A two-helix minibinder against a Robiginitalea short chain dehydrogenase

The starting design was a 67-residue minibinder, with an N-terminal loop and two helices that lay against a short chain dehydrogenase from Robiginitalea. All structures and binding effects described here were predicted, and experiments might show otherwise.

Target sequence: MRKILVCTLLFFYYPSFSQTLTDESDKEELTYVLSNIQRTVEGHKSIFDGAFYFRVYQIWDSRGTPEGTFPGSEEAYSAYYIAVSPDGDYYVGAELFKVGGLIAPEWLGIEPQQYPEVKIRFRHGPHNQRKVVEYVLRPEIR

Starting binder sequence: MKRKKMTPEEFRKNLKKHMEKAMKYVDEQIQEIRKNYPEDDEEGKREESRLKGLYNILADAYEEQFG

Folding the sequences together gives this model.
């Protein structure tokens, strides 16, 4: 019984690292602000000839470390907010995405795919179990 | 066709108003977490920490721009 329980516990650790991408665009004031201020992690990435301009914000849980997760900090989590709007306008439709459940993440960037899709990538996870995760964003802004 | 053009002064005023509302929204979410989670609940602590981090980004930007 105990040996099976130990194996079960190790197996369950992967589900507990669940990351989620959510569309937060209905939070209209937050979406507007995050699409218009200059405080960013990745800065002002313009993709598809100005159709999409990205602003990326990292929210860090102070209980973890930025580089590599040590034992005892495996439950430290960060979230990213990613705002997208067309380049050059003060107010146009904007969208806001959130990626949560990342352990000590490292932003790896945005890569255009087939319009209107972009791929975002993070390296995250416990020390010695760092993995790359990818999400495809499909903005519907005009 | 929709678009919005603003003078720099209009943009500054509009952004200030929206930042104030955004900070209010985030503060309300913090209050909801405190109301709905026990003080020692780990998920509640994690969510509150995230919201406070977001609030601080907004507040710092607000102070830099309008303080």
């Amino acid at each position: 019984m105990r040996k099976i329980l130990v194996c079960t516990l190790l197996f369950f650790y992967y589900p507990s690292f669940s990351q989620t991408l959510t569309d937060e665009s209905d939070k209209e004031e937050l979406t507007y602000v995050l699409s218009n201020i200059q405080r960013t992690v990745e800065g002002h990435k313009s993709i598809f000839d100005g159709a999409f301009y990205f602003r990326v914000y990292q929210i860090w849980d102070s209980r973890g470390t930025p580089e590599g997760t040590f034992p005892g900090s495996e439950e430290a989590y960060s979230a990213y907010y990613i705002a997208v709007s067309p380049d050059g306008d003060y107010y146009v439709g904007a969208e806001l995405f959130k990626v949560g459940g990342l352990i000590a993440p490292e932003w790896l960037g945005i890569e255009p795919q087939q319009y209107p899709e972009v791929k975002i990538r993070f390296r995250h996870g416990p020390h010695n179990q760092r993995k790359v995760v990818e999400y495809v964003l499909r903005p519907e802004i005009r | 066709m929709k678009r919005k053009k603003m003078t720099p002064e209009e943009f500054r005023k509009n952004l200030k108003k929206h930042m104030e509302k955004a900070m209010k929204y985030v503060d309300e979410q913090i209050q909801e977490i405190r109301k709905n989670y026990p003080e020692d609940d780990e998920e509640g602590k994690r969510e509150e920490s995230r919201l406070k981090g977001l609030y601080n980004i907004l507040a710092d930007a607000y102070e830099e721009q309008f303080g």

The binder's first helix followed the target's helical face from Glu29 to Asn36. Its second helix crossed target strands bearing Tyr57, Ile59 and Tyr81, with salt bridges to target Arg63 and Arg39 near either end. The loop rested on target Tyr90. Every mutation was made in the binder, and each trial built on the best design so far, called the baseline.

Trial 1 combined Leu15Met and Arg46Gln. Leu15, in the first helix, touched target Ile37, while Arg46, in the second, lay on target Tyr77 near the like-charged Arg63. Compared with the baseline, the pair produced looser predicted binding and was dropped. Met15 spread over target Tyr32, Val33, Asn36 and Ile37, and Gln46 met target Phe17, but binder Phe11 lost target Tyr90. That loss may have outweighed any relief of charge repulsion.

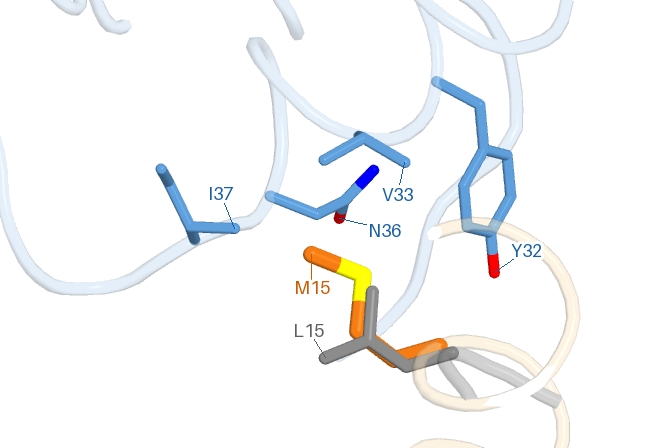
Leu15Met beside target Tyr32, Val33, Asn36 and Ile37, with the old side chain gray, the new one orange and target residues blue. The close-ups each come from a single predicted structure, whose polar contacts are dashed; a bond that most other predictions lack is treated as absent in the text.

Trial 2 made Phe11Ile, Ala22Thr and Leu58His. In the first helix, Phe11 touched target Asn36 and Tyr90, and Ala22 touched target Glu29 and Val33; Leu58 reached Val33 from the second. Predicted binding deteriorated sharply, and the variant was discarded. It had no reliable placement, so contacts could not explain the loss.

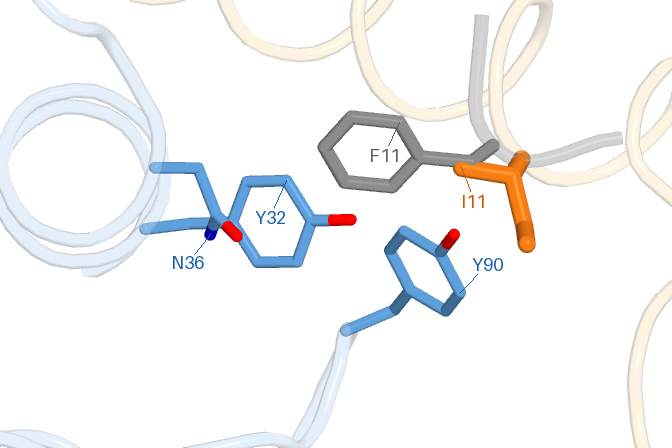
Phe11Ile, overlaid on the earlier pose, with target Tyr32, Asn36 and Tyr90.

Trial 3 joined Phe11Val with Arg50Lys and Asp60Tyr in the second helix. Arg50 lay on target Ile59 and Ala79 and hydrogen-bonded to Tyr81, whereas Asp60 only grazed target Arg39. All told, the variant was predicted to bind far more weakly and was set aside. Its pose was uncertain, though lysine may have failed to reproduce arginine's hydrogen bond.

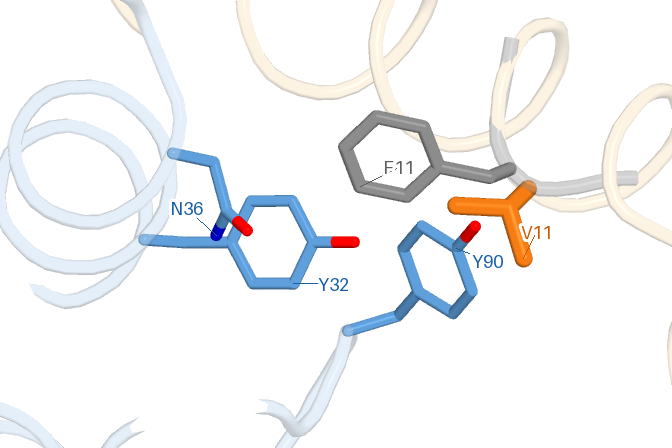
Phe11Val, overlaid on the earlier pose, with target Tyr32, Asn36 and Tyr90.

Trial 4 paired Leu58His, at the contact with target Val33, and Asp60Glu, beside target Arg39. In the model, the pair seemed highly unfavorable to binding and was not kept. No dependable pose emerged. A polar ring plausibly suited the hydrophobic patch poorly, although the glutamate could have contributed.

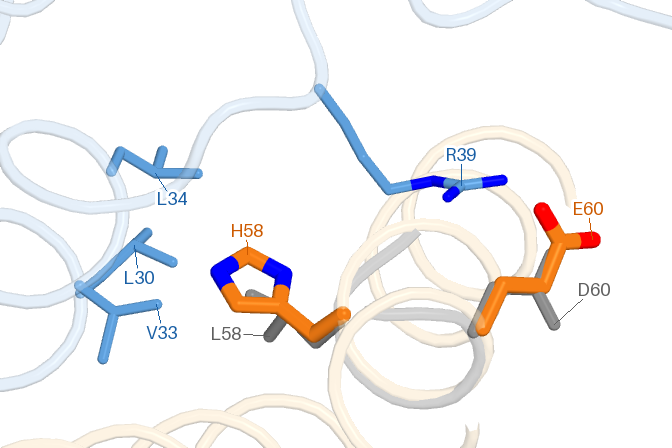
Leu58His and Asp60Glu, overlaid on the earlier pose, with target Leu30, Val33, Leu34 and Arg39.

Trial 5 made Lys52Glu and Leu58Val in the second helix. Lys52 had no steady partner, and Leu58 touched target Val33. According to the model, the pair likely enhanced binding, and it entered the baseline. Glu52 formed a salt bridge with target Arg63, and Val58 retained Val33. Binder Tyr25 and Val26 gained target Leu30, and binder Leu15 gained target Tyr32. Charge pairing, closer seating around the smaller valine, or both may have helped.

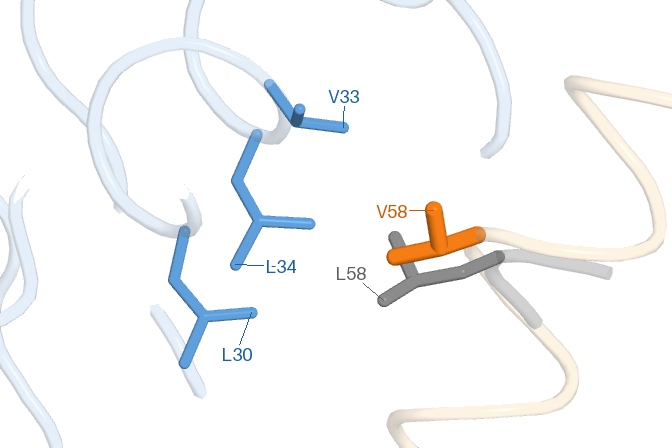
Leu58Val with target Leu30, Val33 and Leu34.

Trial 6 combined Arg3Gln and Met6Leu in the loop with Phe11Met. Arg3 had rested on target Tyr91, and Met6 and Phe11 on target Tyr90. Relative to the baseline, these mutations gave looser predicted binding and were dropped. Leu6 and Met11 shifted to target Tyr91, which Gln3 scarcely reached, suggesting a cost to releasing Tyr90.

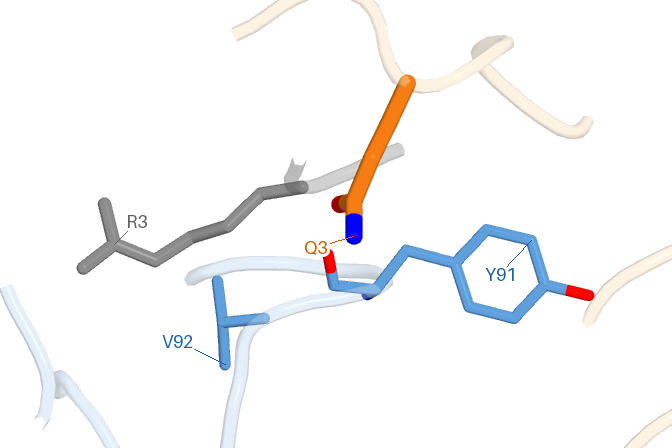
Arg3Gln with target Tyr91 and Val92, the old binder overlaid on the new pose.

Trial 7 made Pro8Tyr, Ser49Asn and Ile57Phe. Pro8, in the first helix, touched target Tyr90. In the second, Ser49 hydrogen-bonded to target Asp61 and the Ser62 backbone, and Ile57 lay on target Tyr57 and Ile59. Computed binding deteriorated greatly, and the baseline stood. Phe57 reached additional residues, but Asn49 lacked serine's hydrogen bonds, binder Tyr25 and Val26 left target Leu30, and binder Glu48 lost its salt bridge to target Arg63. The added bulk may have unseated the helices.

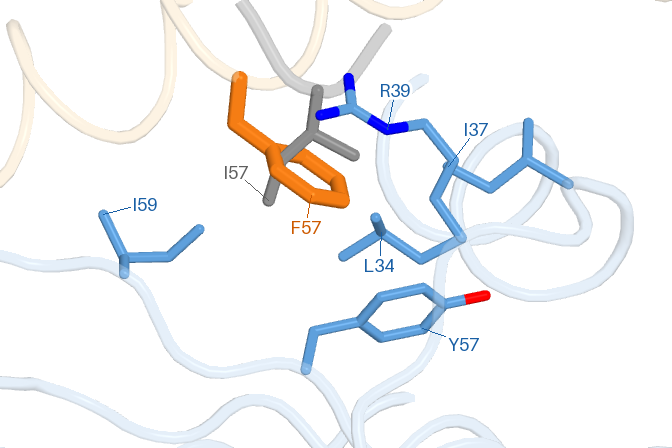
Ile57Phe with target Leu34, Ile37, Arg39, Tyr57 and Ile59.

Trial 8 introduced Pro8Leu and Leu15Phe, where the old residues touched target Tyr90 and Tyr32, respectively. Overall, the variant was predicted to bind more weakly and was discarded. Leu8 found no steady partner, Phe15 moved to target Val33 and Asn36, and binder Tyr25 and Val26 again left target Leu30, perhaps because the ring displaced the first helix.

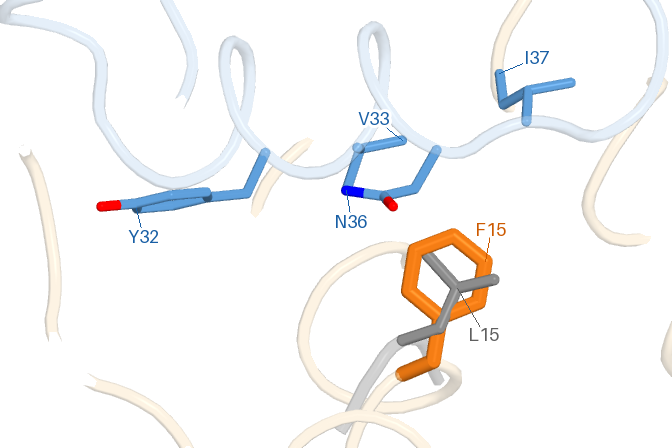
Leu15Phe with target Tyr32, Val33, Asn36 and Ile37.

Trial 9 made Lys5Trp and Asp60Leu. Lys5, in the loop, had brushed target Asp89 and Tyr90, as Asp60 had target Arg39. The pair appeared strongly unfavorable to predicted binding and was dropped. Trp5 settled on Tyr90 and Leu60 on Arg39, while binder Val26 lost target Leu30. These contacts did not readily explain so large a decline.

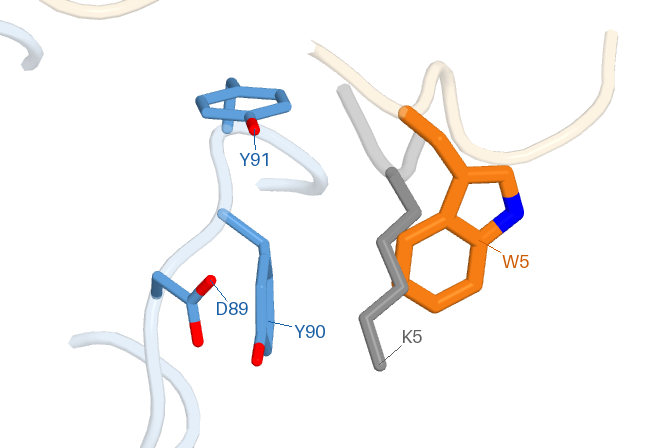
Lys5Trp with target Asp89, Tyr90 and Tyr91.

Trial 10 combined Met6Tyr, Lys21Ala and Ile57Asp. Met6 touched target Tyr90, Lys21 in the first helix touched target Glu29, and Ile57 covered target Tyr57 and Ile59. By the model's account, the set likely diminished binding severely, and it was rejected. The pose was unresolved, but burying a carboxylate against hydrophobic strand residues was a plausible cause.

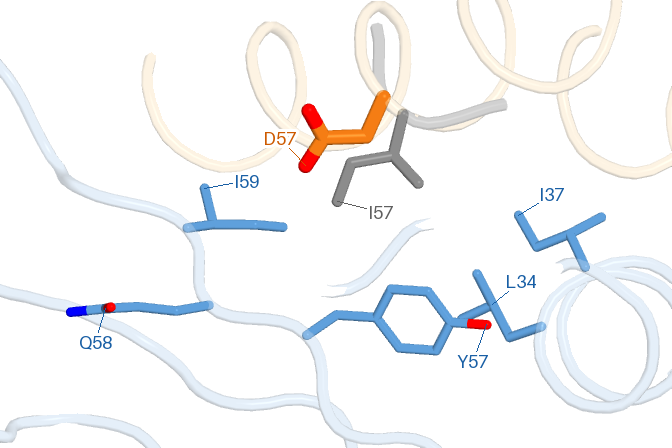
Ile57Asp, overlaid on the earlier pose, with target Leu34, Ile37, Tyr57, Gln58 and Ile59.

Trial 11 made Leu15Phe, Lys21Gly and Ala22Glu. Leu15 lay on target Tyr32 and the other two on target Glu29. Against the baseline, the set produced much looser predicted binding and was not kept. No trustworthy pose resulted. Glycine may have destabilized the helix, and glutamate may have repelled Glu29.

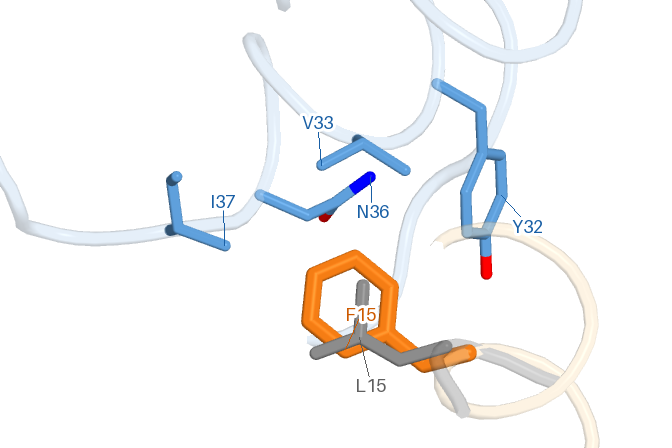
Leu15Phe, overlaid on the earlier pose, with target Tyr32, Val33, Asn36 and Ile37.

Trial 12 introduced Arg3Gln, Pro8Ala and Val26Ala at contacts with target Tyr91, Tyr90 and Leu30, respectively. Modelled binding deteriorated steeply, leaving the baseline unchanged. The variant could not be placed reliably; trimming these side chains together possibly removed too much packing.

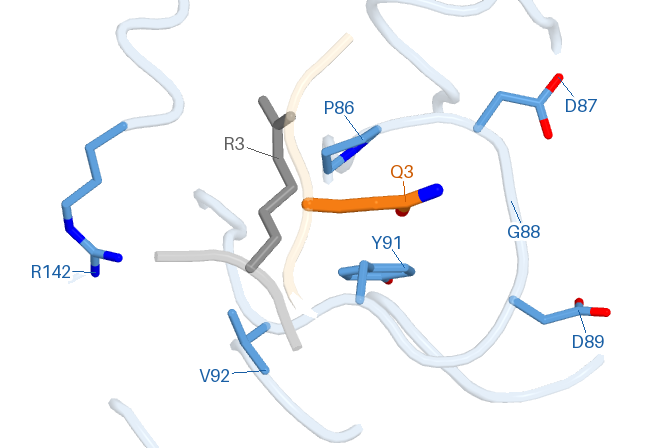
Arg3Gln with target Pro86, Asp89, Tyr91, Val92 and Arg142.

Trial 13 paired Ala22Asp with Glu48Lys. Ala22 touched target Glu29, and Glu48, in the second helix, formed a salt bridge with target Arg63. All told, the variant was expected to bind far more weakly and was discarded. Its pose was uncertain, but each mutation would have brought like charges together.

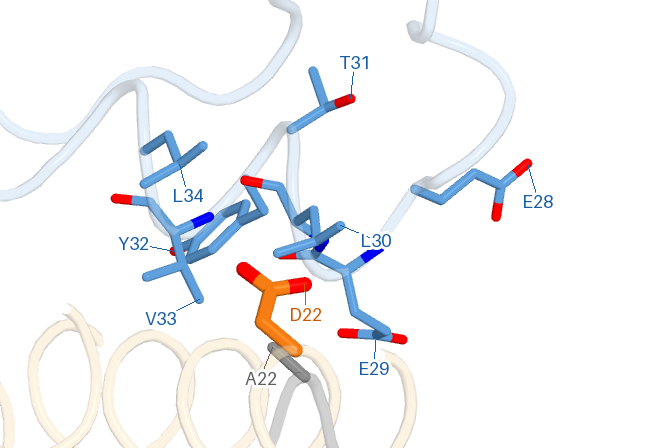
Ala22Asp, overlaid on the earlier pose, with target residues Glu28 through Leu34.

Trial 14 made Phe11Tyr, Glu43Ala and Arg50Lys. Phe11 touched target Asn36 and Tyr90, Glu43 in the second helix had no steady partner, and Arg50 hydrogen-bonded to target Tyr81. The set seemed very unfavorable to computed binding and was dropped. No pose was dependable, although a second large loss involving Lys50 suggested that the arginine mattered.

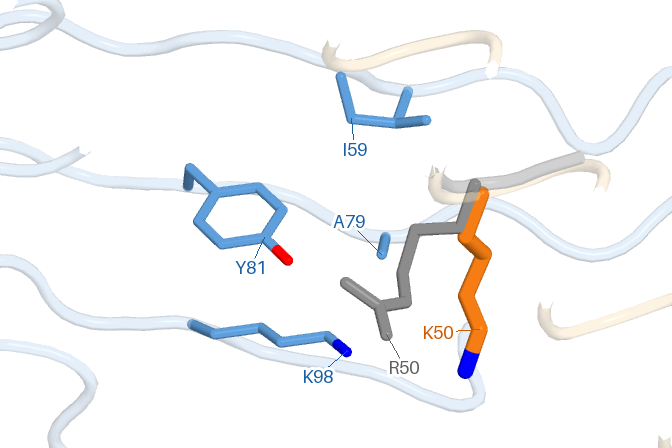
Arg50Lys with target Ile59, Ala79, Tyr81 and Lys98.

Trial 15 placed Phe11His, Asn14Leu and His18Met in the first helix. Phe11 lay on target Asn36 and Tyr90, Asn14 grazed target Tyr32, and His18 touched that ring while hydrogen-bonding to target Glu29. From the model, the set likely enhanced binding, and it joined the baseline. His11 kept its predecessor's partners and hydrogen-bonded to Tyr32, against which Leu14 and Met18 also packed. Enclosing this tyrosine probably outweighed the lost bond to Glu29, though no mutation was tested alone.

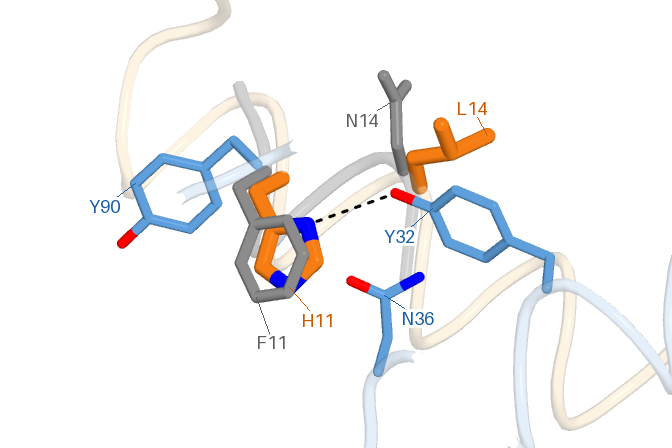
Phe11His and Asn14Leu with target Tyr32, Asn36 and Tyr90.

Trial 16 combined Lys4Glu, Met6Leu and Pro8Lys. Lys4 and Met6 now only skimmed target Tyr90, while Pro8 rested on it. Compared with the baseline, the set produced tighter predicted binding and was carried forward. Binder Lys2, Glu4 and Leu6 formed backbone-to-backbone hydrogen bonds with target Gly93, Val92 and Tyr90, respectively, and Lys8 retained Tyr90. This strand-like pairing likely explained the gain. Met6Leu had also appeared in a losing trial, so context apparently mattered.

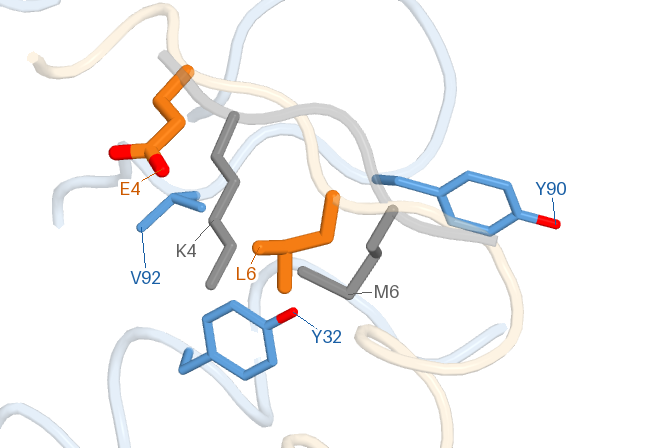
Met6Leu and Lys4Glu with target Tyr32, Tyr90 and Val92.

Trial 17 made Lys21Thr, Tyr25Ala and Val58Lys. Lys21 touched target Glu29, Tyr25 covered target Lys27 and Leu30, and Val58 met target Val33. Predicted binding deteriorated drastically, and the variant was set aside. It lacked a reliable pose, perhaps because the hydrophobic patch lost an aromatic partner and faced a new charge.

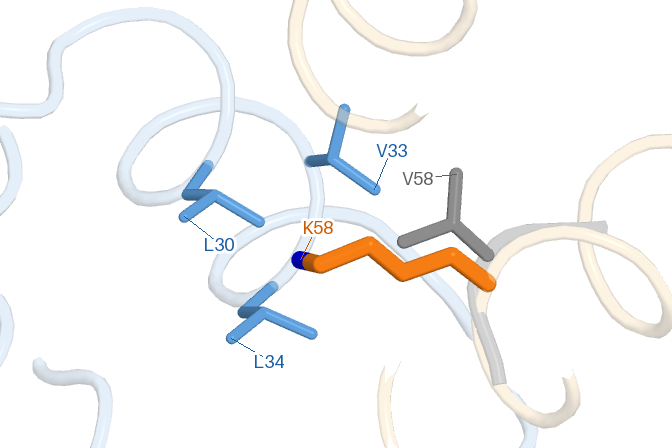
Val58Lys, overlaid on the earlier pose, with target Leu30, Val33 and Leu34.

Trial 18 introduced Lys2Arg, Lys8Arg and Glu64Lys. Lys2 touched target Gly93 and Ile141, Lys8 lay on target Tyr90, and Glu64, in the second helix, paired with target Arg39. On balance, the variant was predicted to bind more weakly and was dropped. Arg8 kept Tyr90, but Arg2 lost the backbone bond and Lys64 the salt bridge, either of which could have been responsible.

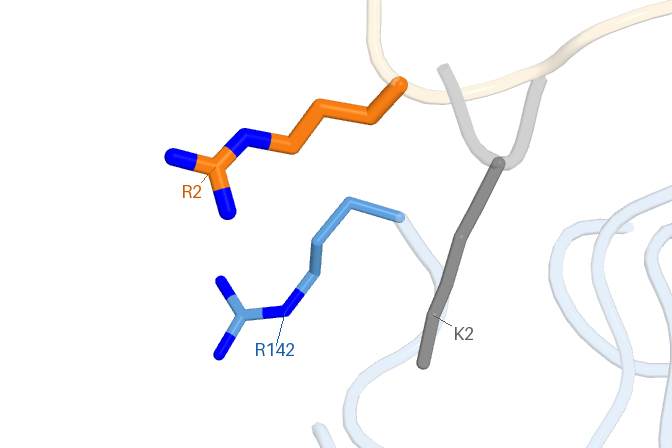
Lys2Arg with target Arg142, the old binder overlaid on the new pose.

The best design came from trial 16 and was predicted to bind far better than the start. It carried Lys4Glu, Met6Leu, Pro8Lys, Phe11His, Asn14Leu, His18Met, Lys52Glu and Leu58Val.

Final binder sequence: MKREKLTKEEHRKLLKKMMEKAMKYVDEQIQEIRKNYPEDDEEGKREESRLEGLYNIVADAYEEQFG

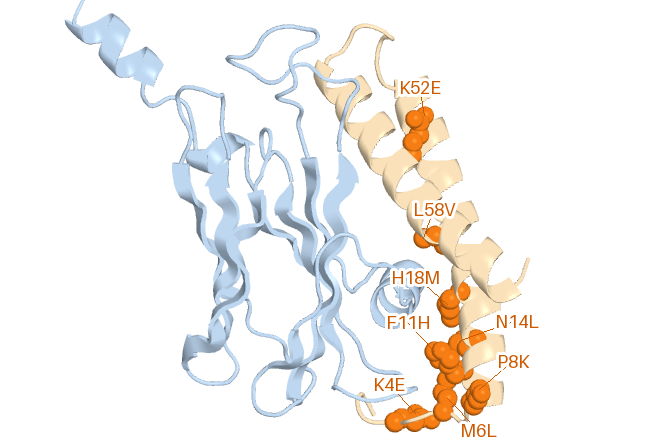
The final complex, with the target pale blue, the binder pale orange and side chains that differ from the start as orange spheres.

The predictions favored a binder that covered target Leu30, Val33 and Ile59 with hydrophobic side chains, supplied by Tyr25, Val26, Leu54, Ile57 and Val58, while keeping position 22 small and uncharged. Around target Tyr32 they favored a hydrogen-bonding histidine at binder position 11 and nonpolar residues at 14, 15 and 18. They also favored an N-terminal loop paired with the target backbone from Tyr90 to Gly93, acidic residues at binder positions 48, 52 and 64 facing target Arg63 and Arg39, and the hydrogen bonds of binder Ser49 and Arg50.

The predictions disfavored variants with polar or charged residues at binder positions 22, 57 or 58, phenylalanine at 15 or 57, lysine at 48, 50 or 64, or replacements for Lys21 or Asp60. Because mutations always came in groups, these preferences remained inferences. Extra local contact was a poor guide when established contacts elsewhere were lost.